Biochemist: The target is an XRE-family plasmid maintenance antidote protein from Zymomonas mobilis: MAYTLPHPQPVGGFIRRNILERNNLSVTEAAQILGVGRPALSNMLNGNSRLSERMAAAISAVFEISVETLLNIQHLTDLKEAQEITKDLIKSKKVKKFVPHQGHEIAAM

The starting binder is a nanobody: QVQLVESGGGLVQPGGSLRLSCAASGFTDPNSTFAWFRQAPGKEREGVSWLHGGIRIITYVDSVKDRFTISRHNANNTVYLQMNMLKPEDTAIYYCAARPVRRGRPPSDSSYYWGQGTQVTVSS

Backbone model:
């Protein structure tokens, strides 16, 4: 799996190379096939917007790639980014650590 | 050298049918995209139908859906457009277009090879 320059979103670059280019499709033609607006598709491919669940489903239905594969590519990047933000917030002390209630948990009555 | 030669245009009455042919030479890649475009007087050229060899999908502009059928005969490398229930609004020069697969060049609308066009006139 390869990323292209300039810095596209990993899932956007994956789709551009492995689905559009591999299948000899322009962005215009792919948008028509997928039933989506060209600006929406272009923005996602360029990394200007996220891959939505609806667009992932459309791509999966047409190109026989699993929704799980598409969303997992995006999710792994999101997960790594969120983990780094958590570390930075803790180190910078911009947020206070929650001190949990110290009693026993009450079972549902 | 890539060459596309259209034929089968002519004058037909509304409700009639025509079959356009496009003989292609200079490439044989089954993953090529073939398309028909048309240009009416005073209007921009518009796509009519696409045969996407890479994904094996056929698409049509809404205005010709259920009336026009694109097909390809690989043995003679010829693409057809069967046009039924023709209307005066279908009057245009029809162009065959093809985009062979090219390594290292992203597909775009500007990467089509074009035929010279064939006139279709629908008039009562």
């Amino acid at each position: 799996m390869a990323y292209t320059l300039p810095h596209p979103q990993p899932v956007g670059g994956f789709i551009r190379r492995n689905i559009l280019e591999r299948n000899n499709l322009s962005v215009t033609e792919a948008a028509q096939i997928l039933g989506v607006g060209r600006p929406a598709l272009s923005n996602m491919l360029n990394g200007n917007s996220r891959l939505s669940e609806r667009m992932a489903a459309a791509i999966s239905a047409v190109f026989e790639i699993s929704v799980e594969t598409l969303l997992n590519i995006q999710h792994l990047t999101d997960l790594k980014e969120a983990q780094e933000i958590t570390k930075d917030l803790i180190k910078s002390k911009k947020v206070k650590k929650f001190v949990p209630h110290q009693g026993h948990e009450i079972a549902a009555m | 050298q890539v060459q596309l030669v259209e034929s089968g245009g002519g004058l037909v009455q509304p409700g009639g049918s025509l079959r356009l042919s496009c003989a292609a030479s200079g490439f044989t890649d089954p993953n090529s995209t073939f398309a028909w475009f048309r240009q009416a007087p005073g209007k921009e050229r518009e796509g009519v139908s696409w045969l996407h060899g890479g994904i094996r999908i056929i698409t049509y502009v809404d205005s010709v859906k259920d009336r026009f059928t694109i097909s390809r005969h690989n043995a003679n490398n010829t693409v057809y457009l069967q046009m039924n229930m023709l209307k005066p609004e279908d009057t245009a020069i029809y162009y065959c277009a093809a985009r062979p697969v090219r390594r290292g060049r992203p597909p775009s609308d500007s990467s089509y090879y074009w035929g010279q066009g064939t006139q279709v006139t629908v008039s009562s």

How does it sit?

Structural biologist: Structures and binding changes here come from computer predictions for each variant, not from measurements. Numbering runs sequentially along each chain, with no antibody scheme.

In the binder's CDR2 loop, Trp50, His52 and Ile55 cover a patch including target Leu25, Glu29 and Ile33. In CDR3, Arg99 hydrogen-bonds to target Asn24 and forms a salt bridge with target Glu29, which also accepts a hydrogen bond from binder Tyr112. Binder Pro107 rests against target Glu21, Asn24 and Leu25.

Biochemist: Call the best binder so far the parent. What does swapping its Gly54 to His and Pro107 to Tyr do to the interaction?

Structural biologist: It is predicted to loosen it greatly. This candidate has no reliable placement on the target, so contacts cannot tell us which swap is responsible.

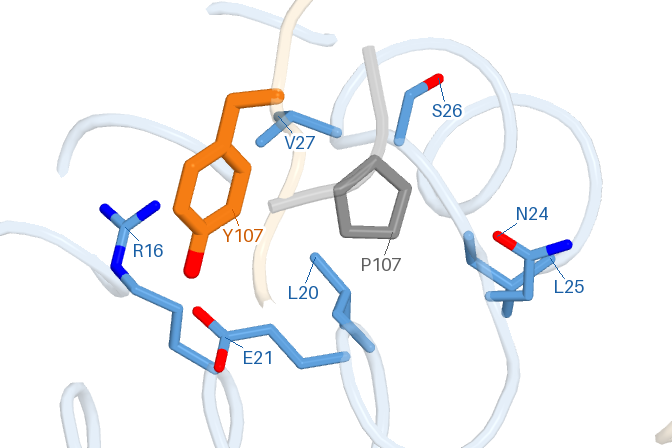
Pro107 to Tyr, overlaid on the parent's pose, with the old side chain gray, the new orange, and target residues including Glu21, Asn24 and Leu25 blue. Throughout, dashed lines are the polar contacts of just the one model drawn; the text counts only contacts that most of the models share.

Biochemist: How should Arg102 to Ile with Pro106 to Val affect complex formation?

Structural biologist: It is predicted to be favored, and this becomes the parent. Binder Pro106 only grazed target Glu21, whereas Val106 nestles against target Arg16, Leu20, Glu21 and Ser26. Binder Arg102 had no stable partner, while Ile102 makes a backbone hydrogen bond to target Asn24. Some contacts elsewhere go, including binder His52 against target Leu25. Valine plausibly fills a small hollow, but either swap could supply the gain.

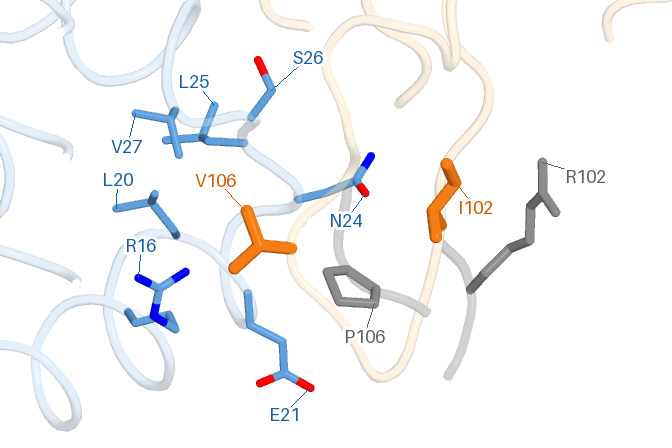
Pro106 to Val and Arg102 to Ile, with target Arg16, Leu20, Glu21 and Asn24.

Biochemist: Any binding penalty from Arg99 to Lys?

Structural biologist: Yes, a predicted penalty. Lysine keeps the salt bridge to target Glu29 and the bond to target Asn24's backbone, but only leans on that residue's side chain, where arginine made a hydrogen bond. Arginine's broader head may bridge them better in this parent.

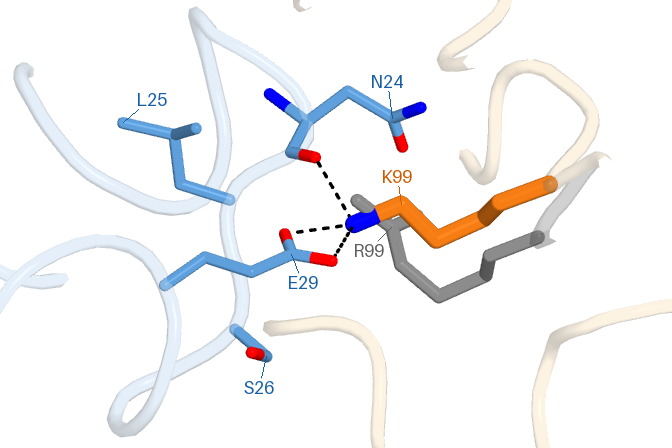
Arg99 to Lys, with target Asn24 and Glu29.

Biochemist: Relative to the parent, is Gly104 to Gln tighter or looser?

Structural biologist: Looser, as modelled. Both residues merely brush target Glu21, so contacts don't explain it. Glycine may allow a loop shape that glutamine resists.

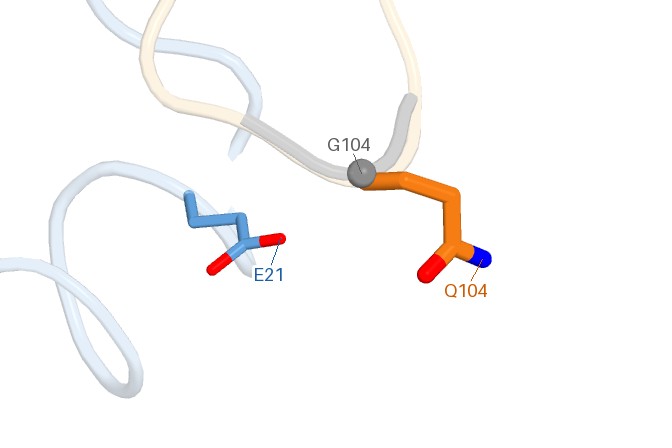
Gly104 to Gln, beside target Glu21.

Biochemist: Does Val106 to Tyr reduce binding?

Structural biologist: Yes, predicted binding falls sharply. Tyrosine still meets target Arg16, Leu20 and Glu21 but loses Ser26. Its ring is probably too large to settle where valine does.

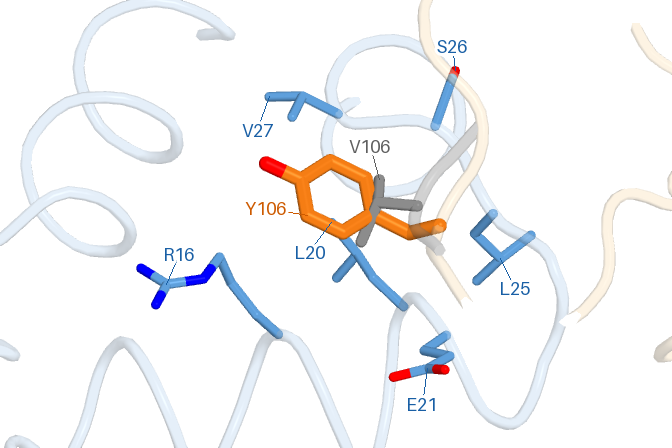
Val106 to Tyr, with target Arg16, Leu20, Glu21 and Ser26.

Biochemist: What do Thr33 to Lys and Ile57 to Phe do to the interaction?

Structural biologist: They loosen it in the prediction. Both original residues were marginal contacts; now lysine forms a salt bridge with target Glu29 and phenylalanine lies against target Ile33. However, binder Ile55 leaves target Leu25, and binder Ile102 loses its bond to target Asn24. Attractive new contacts can evidently come with costly rearrangements.

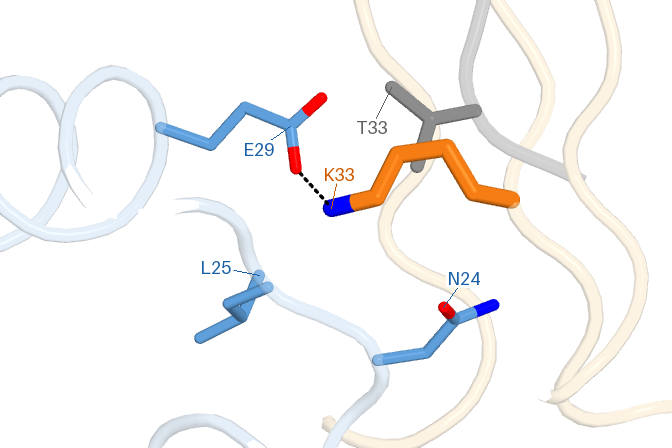
Thr33 to Lys, with target Asn24, Leu25 and Glu29.

Biochemist: What is the forecast for complex formation with Ile102 to Thr and Tyr112 to Ser?

Structural biologist: It is predicted to be disfavored. Threonine preserves the backbone bond to target Asn24, but serine loses tyrosine's hydrogen bond to target Glu29. Serine's short reach is a likely cause, though the swaps aren't separated.

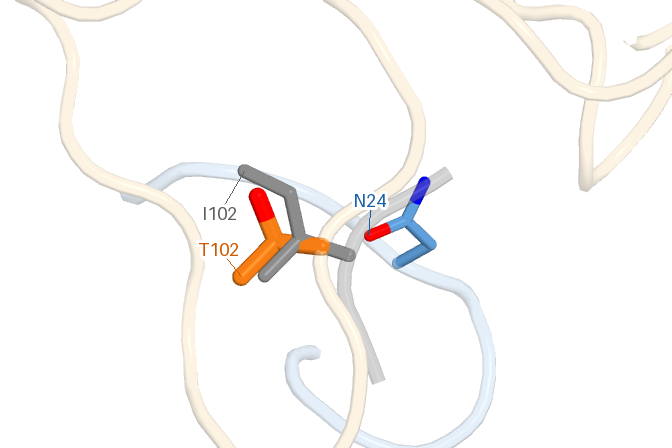
Ile102 to Thr, beside target Asn24.

Biochemist: Any penalty from Arg99 to Ala with Pro107 to Ser?

Structural biologist: Yes, a large computed penalty, with no dependable pose. Alanine cannot reproduce arginine's bonds to target Asn24 and Glu29, and serine lacks the ring that lay across target Asn24, Leu25 and Ser26. Either loss could matter.

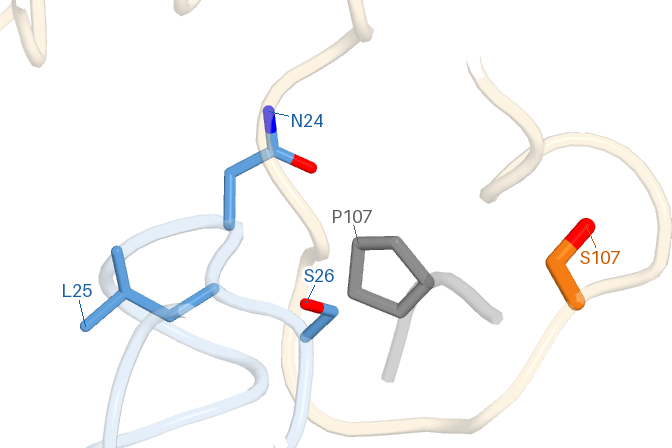
Pro107 to Ser, overlaid on the parent's pose, with target Asn24, Leu25 and Ser26.

Biochemist: Is Pro107 to Tyr alone tighter or looser than the parent?

Structural biologist: Far looser, by prediction, and the binder's position becomes uncertain. This isolates the proline, whose compact ring probably both fits against target Asn24 through Ser26 and holds CDR3 in shape.

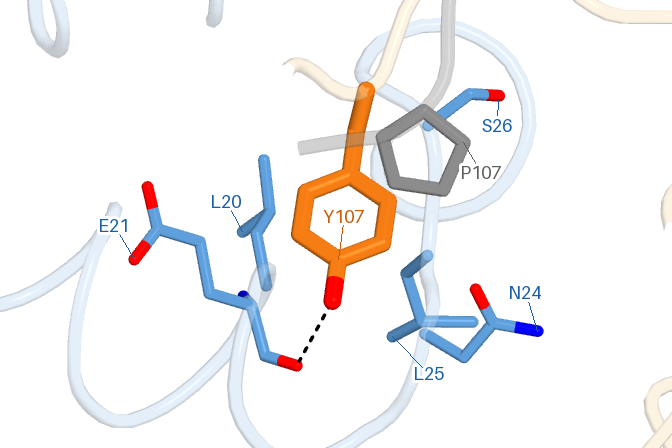
Pro107 to Tyr, with target Asn24, Leu25 and Ser26.

Biochemist: Does Arg105 to Tyr with Val106 to Ile reduce binding?

Structural biologist: Yes, it reduces modelled binding. Tyrosine loses arginine's backbone hydrogen bond to target Glu21, and isoleucine retains only target Arg16 among valine's partners. Even slightly more bulk may displace the loop, although tyrosine could equally be responsible.

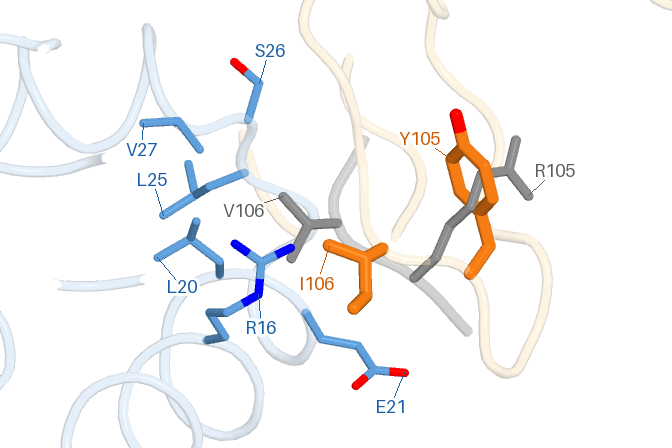
Val106 to Ile and Arg105 to Tyr, with target Arg16, Leu20 and Glu21.

Biochemist: What happens to the interaction with His52 to Leu and Val106 to His?

Structural biologist: It is expected to loosen greatly. Leucine keeps the contacts with target Glu29 and Ile33 and adds Leu25. Binder His106 hydrogen-bonds to target Arg16 but gives up Leu20, Glu21 and Ser26. I suspect that lost packing, since tyrosine also fares badly there.

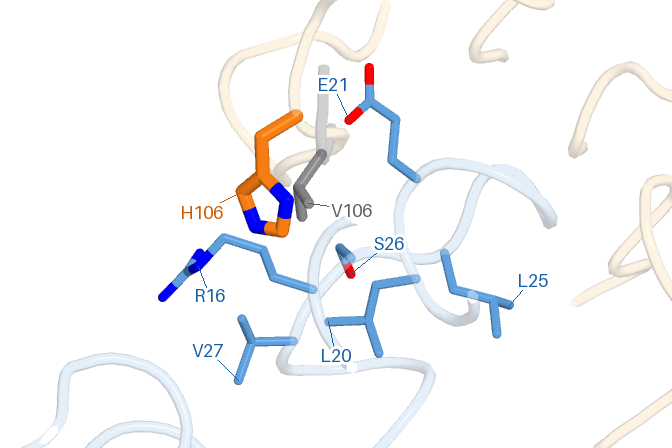
Val106 to His, with target Arg16, Leu20, Glu21 and Ser26.

Biochemist: How should Arg99 to Val affect complex formation?

Structural biologist: It is predicted to be strongly disfavored, and no trustworthy pose emerges. Short, nonpolar valine can replace neither the hydrogen bonds to target Asn24 nor the salt bridge to Glu29, suggesting that this position needs reach and positive charge.

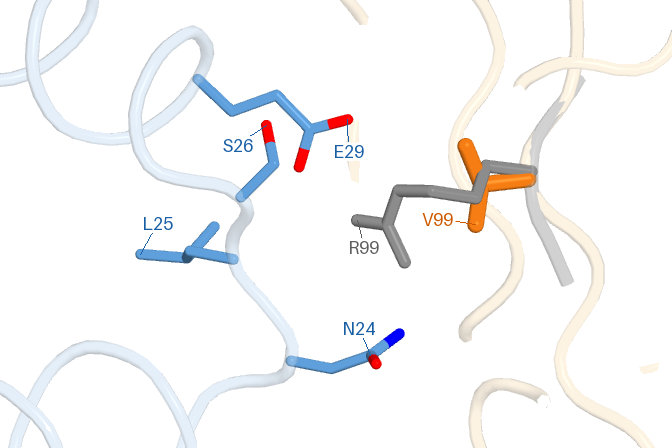
Arg99 to Val, overlaid on the parent's pose, with target Asn24 and Glu29.

Biochemist: Any binding penalty from Arg105 to Lys?

Structural biologist: None predicted, and no bonus either, so the parent stays. The backbone bond to target Glu21 fades to a glancing contact. That bond seems dispensable, at least when the side chain stays long and positive.

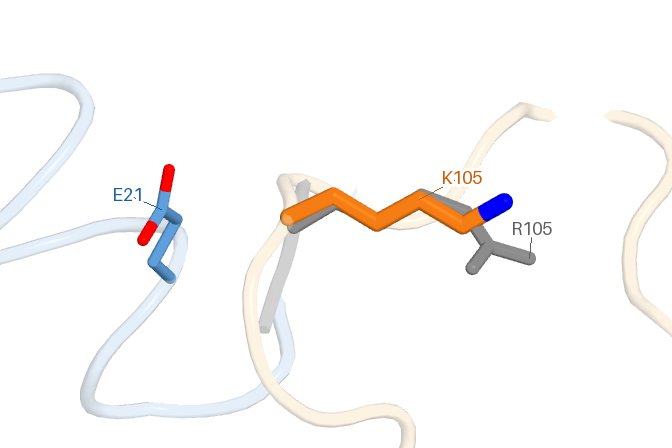
Arg105 to Lys, beside target Glu21.

Biochemist: Is the candidate with Thr33 to Ser and Arg99 to Glu tighter or looser?

Structural biologist: Much looser in the prediction, with no settled placement. Threonine hardly reached target Glu29, whereas arginine paired with it. Glutamate would put like charges together, making it the likelier cause.

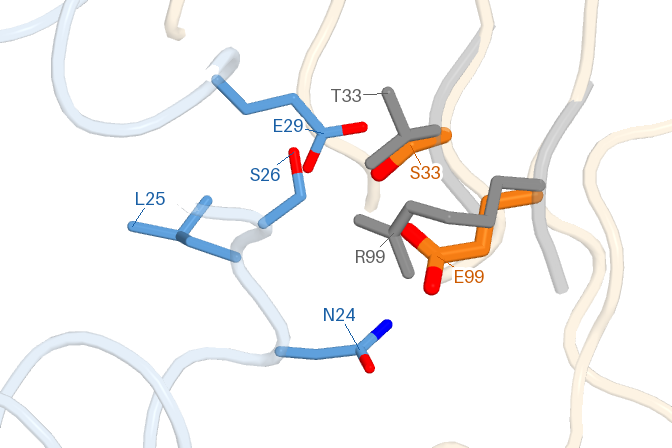
Arg99 to Glu and Thr33 to Ser, overlaid on the parent's pose, with target Asn24 and Glu29.

Biochemist: Does Gly54 to Leu reduce binding?

Structural biologist: No, it increases predicted binding, and this becomes the parent. Glycine made no lasting contact, while leucine lies against target Asn23, and binder His52 regains target Leu25. The added side chain probably covers surface that was going unused.

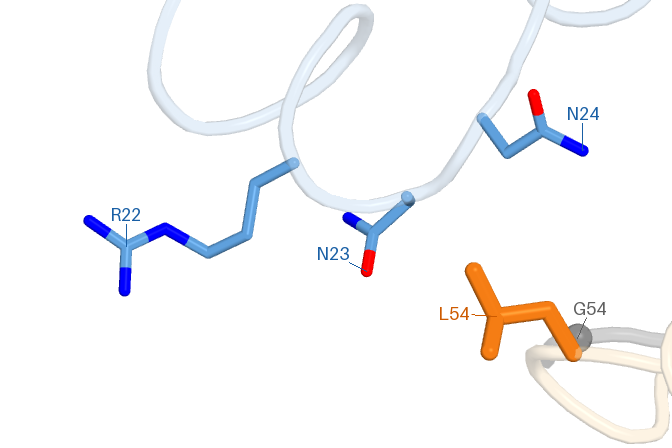
Gly54 to Leu, with target Arg22, Asn23 and Asn24.

Biochemist: What do Arg99 to Lys and Ser111 to Asp do to the interaction?

Structural biologist: They tighten it, as modelled, and both carry forward. Lysine keeps the salt bridge to target Glu29 and the bond to target Asn24's backbone, though not to its side chain. Neither serine nor aspartate steadily touches the target. Elsewhere, binder Thr59 trades contact with target Ile33 for a hydrogen bond to Gln32, binder Tyr112 settles against target Glu29, and binder Asp109 loses target Ser26 and Arg38.

Lysine alone was unfavorable in the earlier parent, so context seems to matter. The difference could lie in binder Asp111, Leu54 or both.

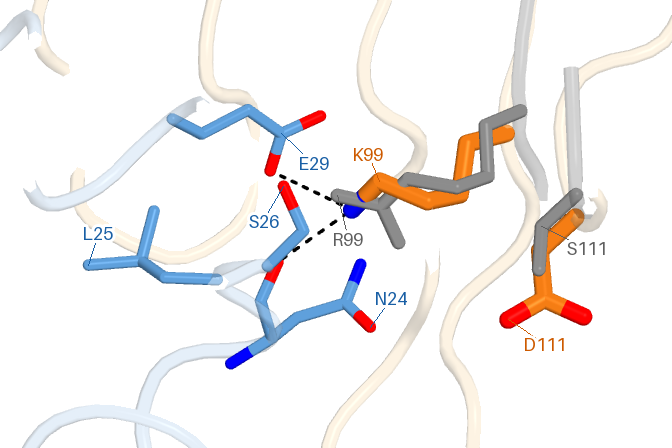
Arg99 to Lys and Ser111 to Asp, with target Asn24, Ser26 and Glu29.

Biochemist: What is the forecast for complex formation with Pro107 to Val and Asp109 to Glu?

Structural biologist: It is predicted to be strongly disfavored. Valine keeps proline's contacts with target Asn24, Leu25 and Ser26, but the longer glutamate loses aspartate's hydrogen bond to target Thr28. Losing that bond, proline's rigidity or both could explain it.

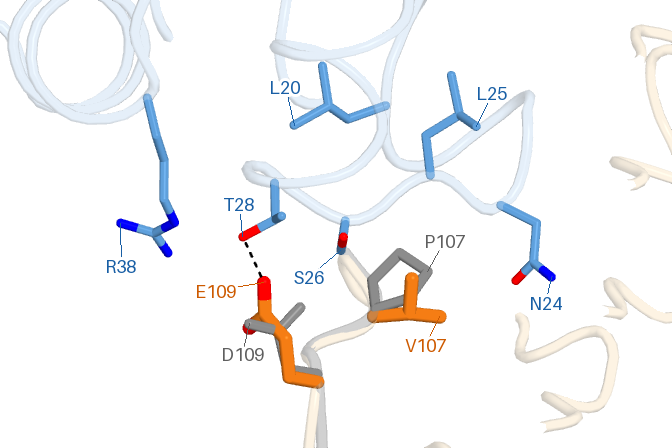
Pro107 to Val and Asp109 to Glu, with target Asn24, Leu25, Ser26 and Thr28.

Biochemist: Any penalty from Thr33 to Tyr with Arg105 to Lys?

Structural biologist: Yes, a heavy predicted one. Tyrosine presses on target Glu29, which threonine only skimmed, and binder His52 shifts from target Leu25 to a bond with Gln32. Lysine keeps the backbone bond to target Glu21 and was neutral earlier, so crowding by tyrosine is my inference.

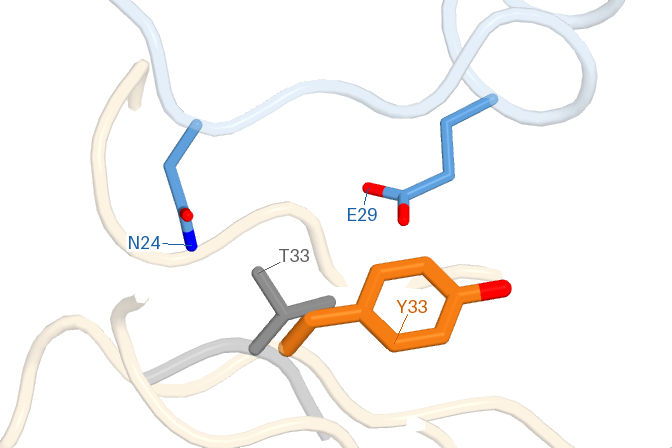
Thr33 to Tyr, with target Asn24 and Glu29.

Biochemist: Does Gly104 to Asp with Pro107 to Ile reduce binding?

Structural biologist: Yes, computed binding drops steeply. Aspartate, like glycine, scarcely meets target Glu21, though it brings a like charge nearby. Isoleucine keeps target Leu25 and Ser26 but loses Asn24. A new bond from binder Arg103 to target Arg22's backbone apparently cannot compensate. Both swapped positions have been sensitive on their own, so either may contribute.

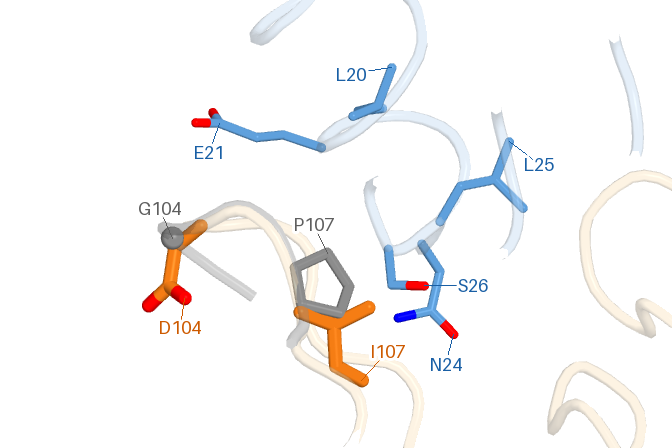
Pro107 to Ile and Gly104 to Asp, with target Glu21, Asn24, Leu25 and Ser26.

Biochemist: Which design is best overall?

Structural biologist: The one combining Gly54 to Leu, Arg99 to Lys, Arg102 to Ile, Pro106 to Val and Ser111 to Asp. It is predicted to bind far better than the start, with a confidently modelled interface. Its sequence is: QVQLVESGGGLVQPGGSLRLSCAASGFTDPNSTFAWFRQAPGKEREGVSWLHGLIRIITYVDSVKDRFTISRHNANNTVYLQMNMLKPEDTAIYYCAAKPVIRGRVPSDSDYYWGQGTQVTVSS

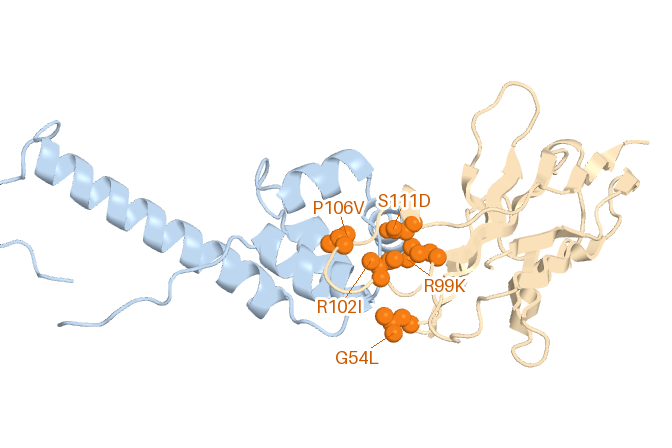
The final complex, with the target pale blue, the binder pale orange, and side chains that differ from the start as orange spheres.

Biochemist: What does this target want from a binder?

Structural biologist: The predictions favor a long, positive side chain at binder position 99, linking target Asn24 and Glu29, with arginine or lysine preferred according to context. They favor compact packing beside it: binder Val106 against target Arg16, Leu20 and Glu21, and binder Pro107 across target Asn24 through Ser26. In CDR2, nonpolar Leu54 and Ile55 cover target Asn23. Hydrogen bonds complete the modelled interface, from the binder's Ile102 backbone, Asp109 and Tyr112 to target Asn24, Thr28 and Glu29, respectively.

On the binder, the predictions argue against short or acidic residues at 99, aromatic rings at 106, and replacing Pro107 or Gly104. Larger residues at binder position 33 also look unfavorable, though that evidence comes only from paired swaps.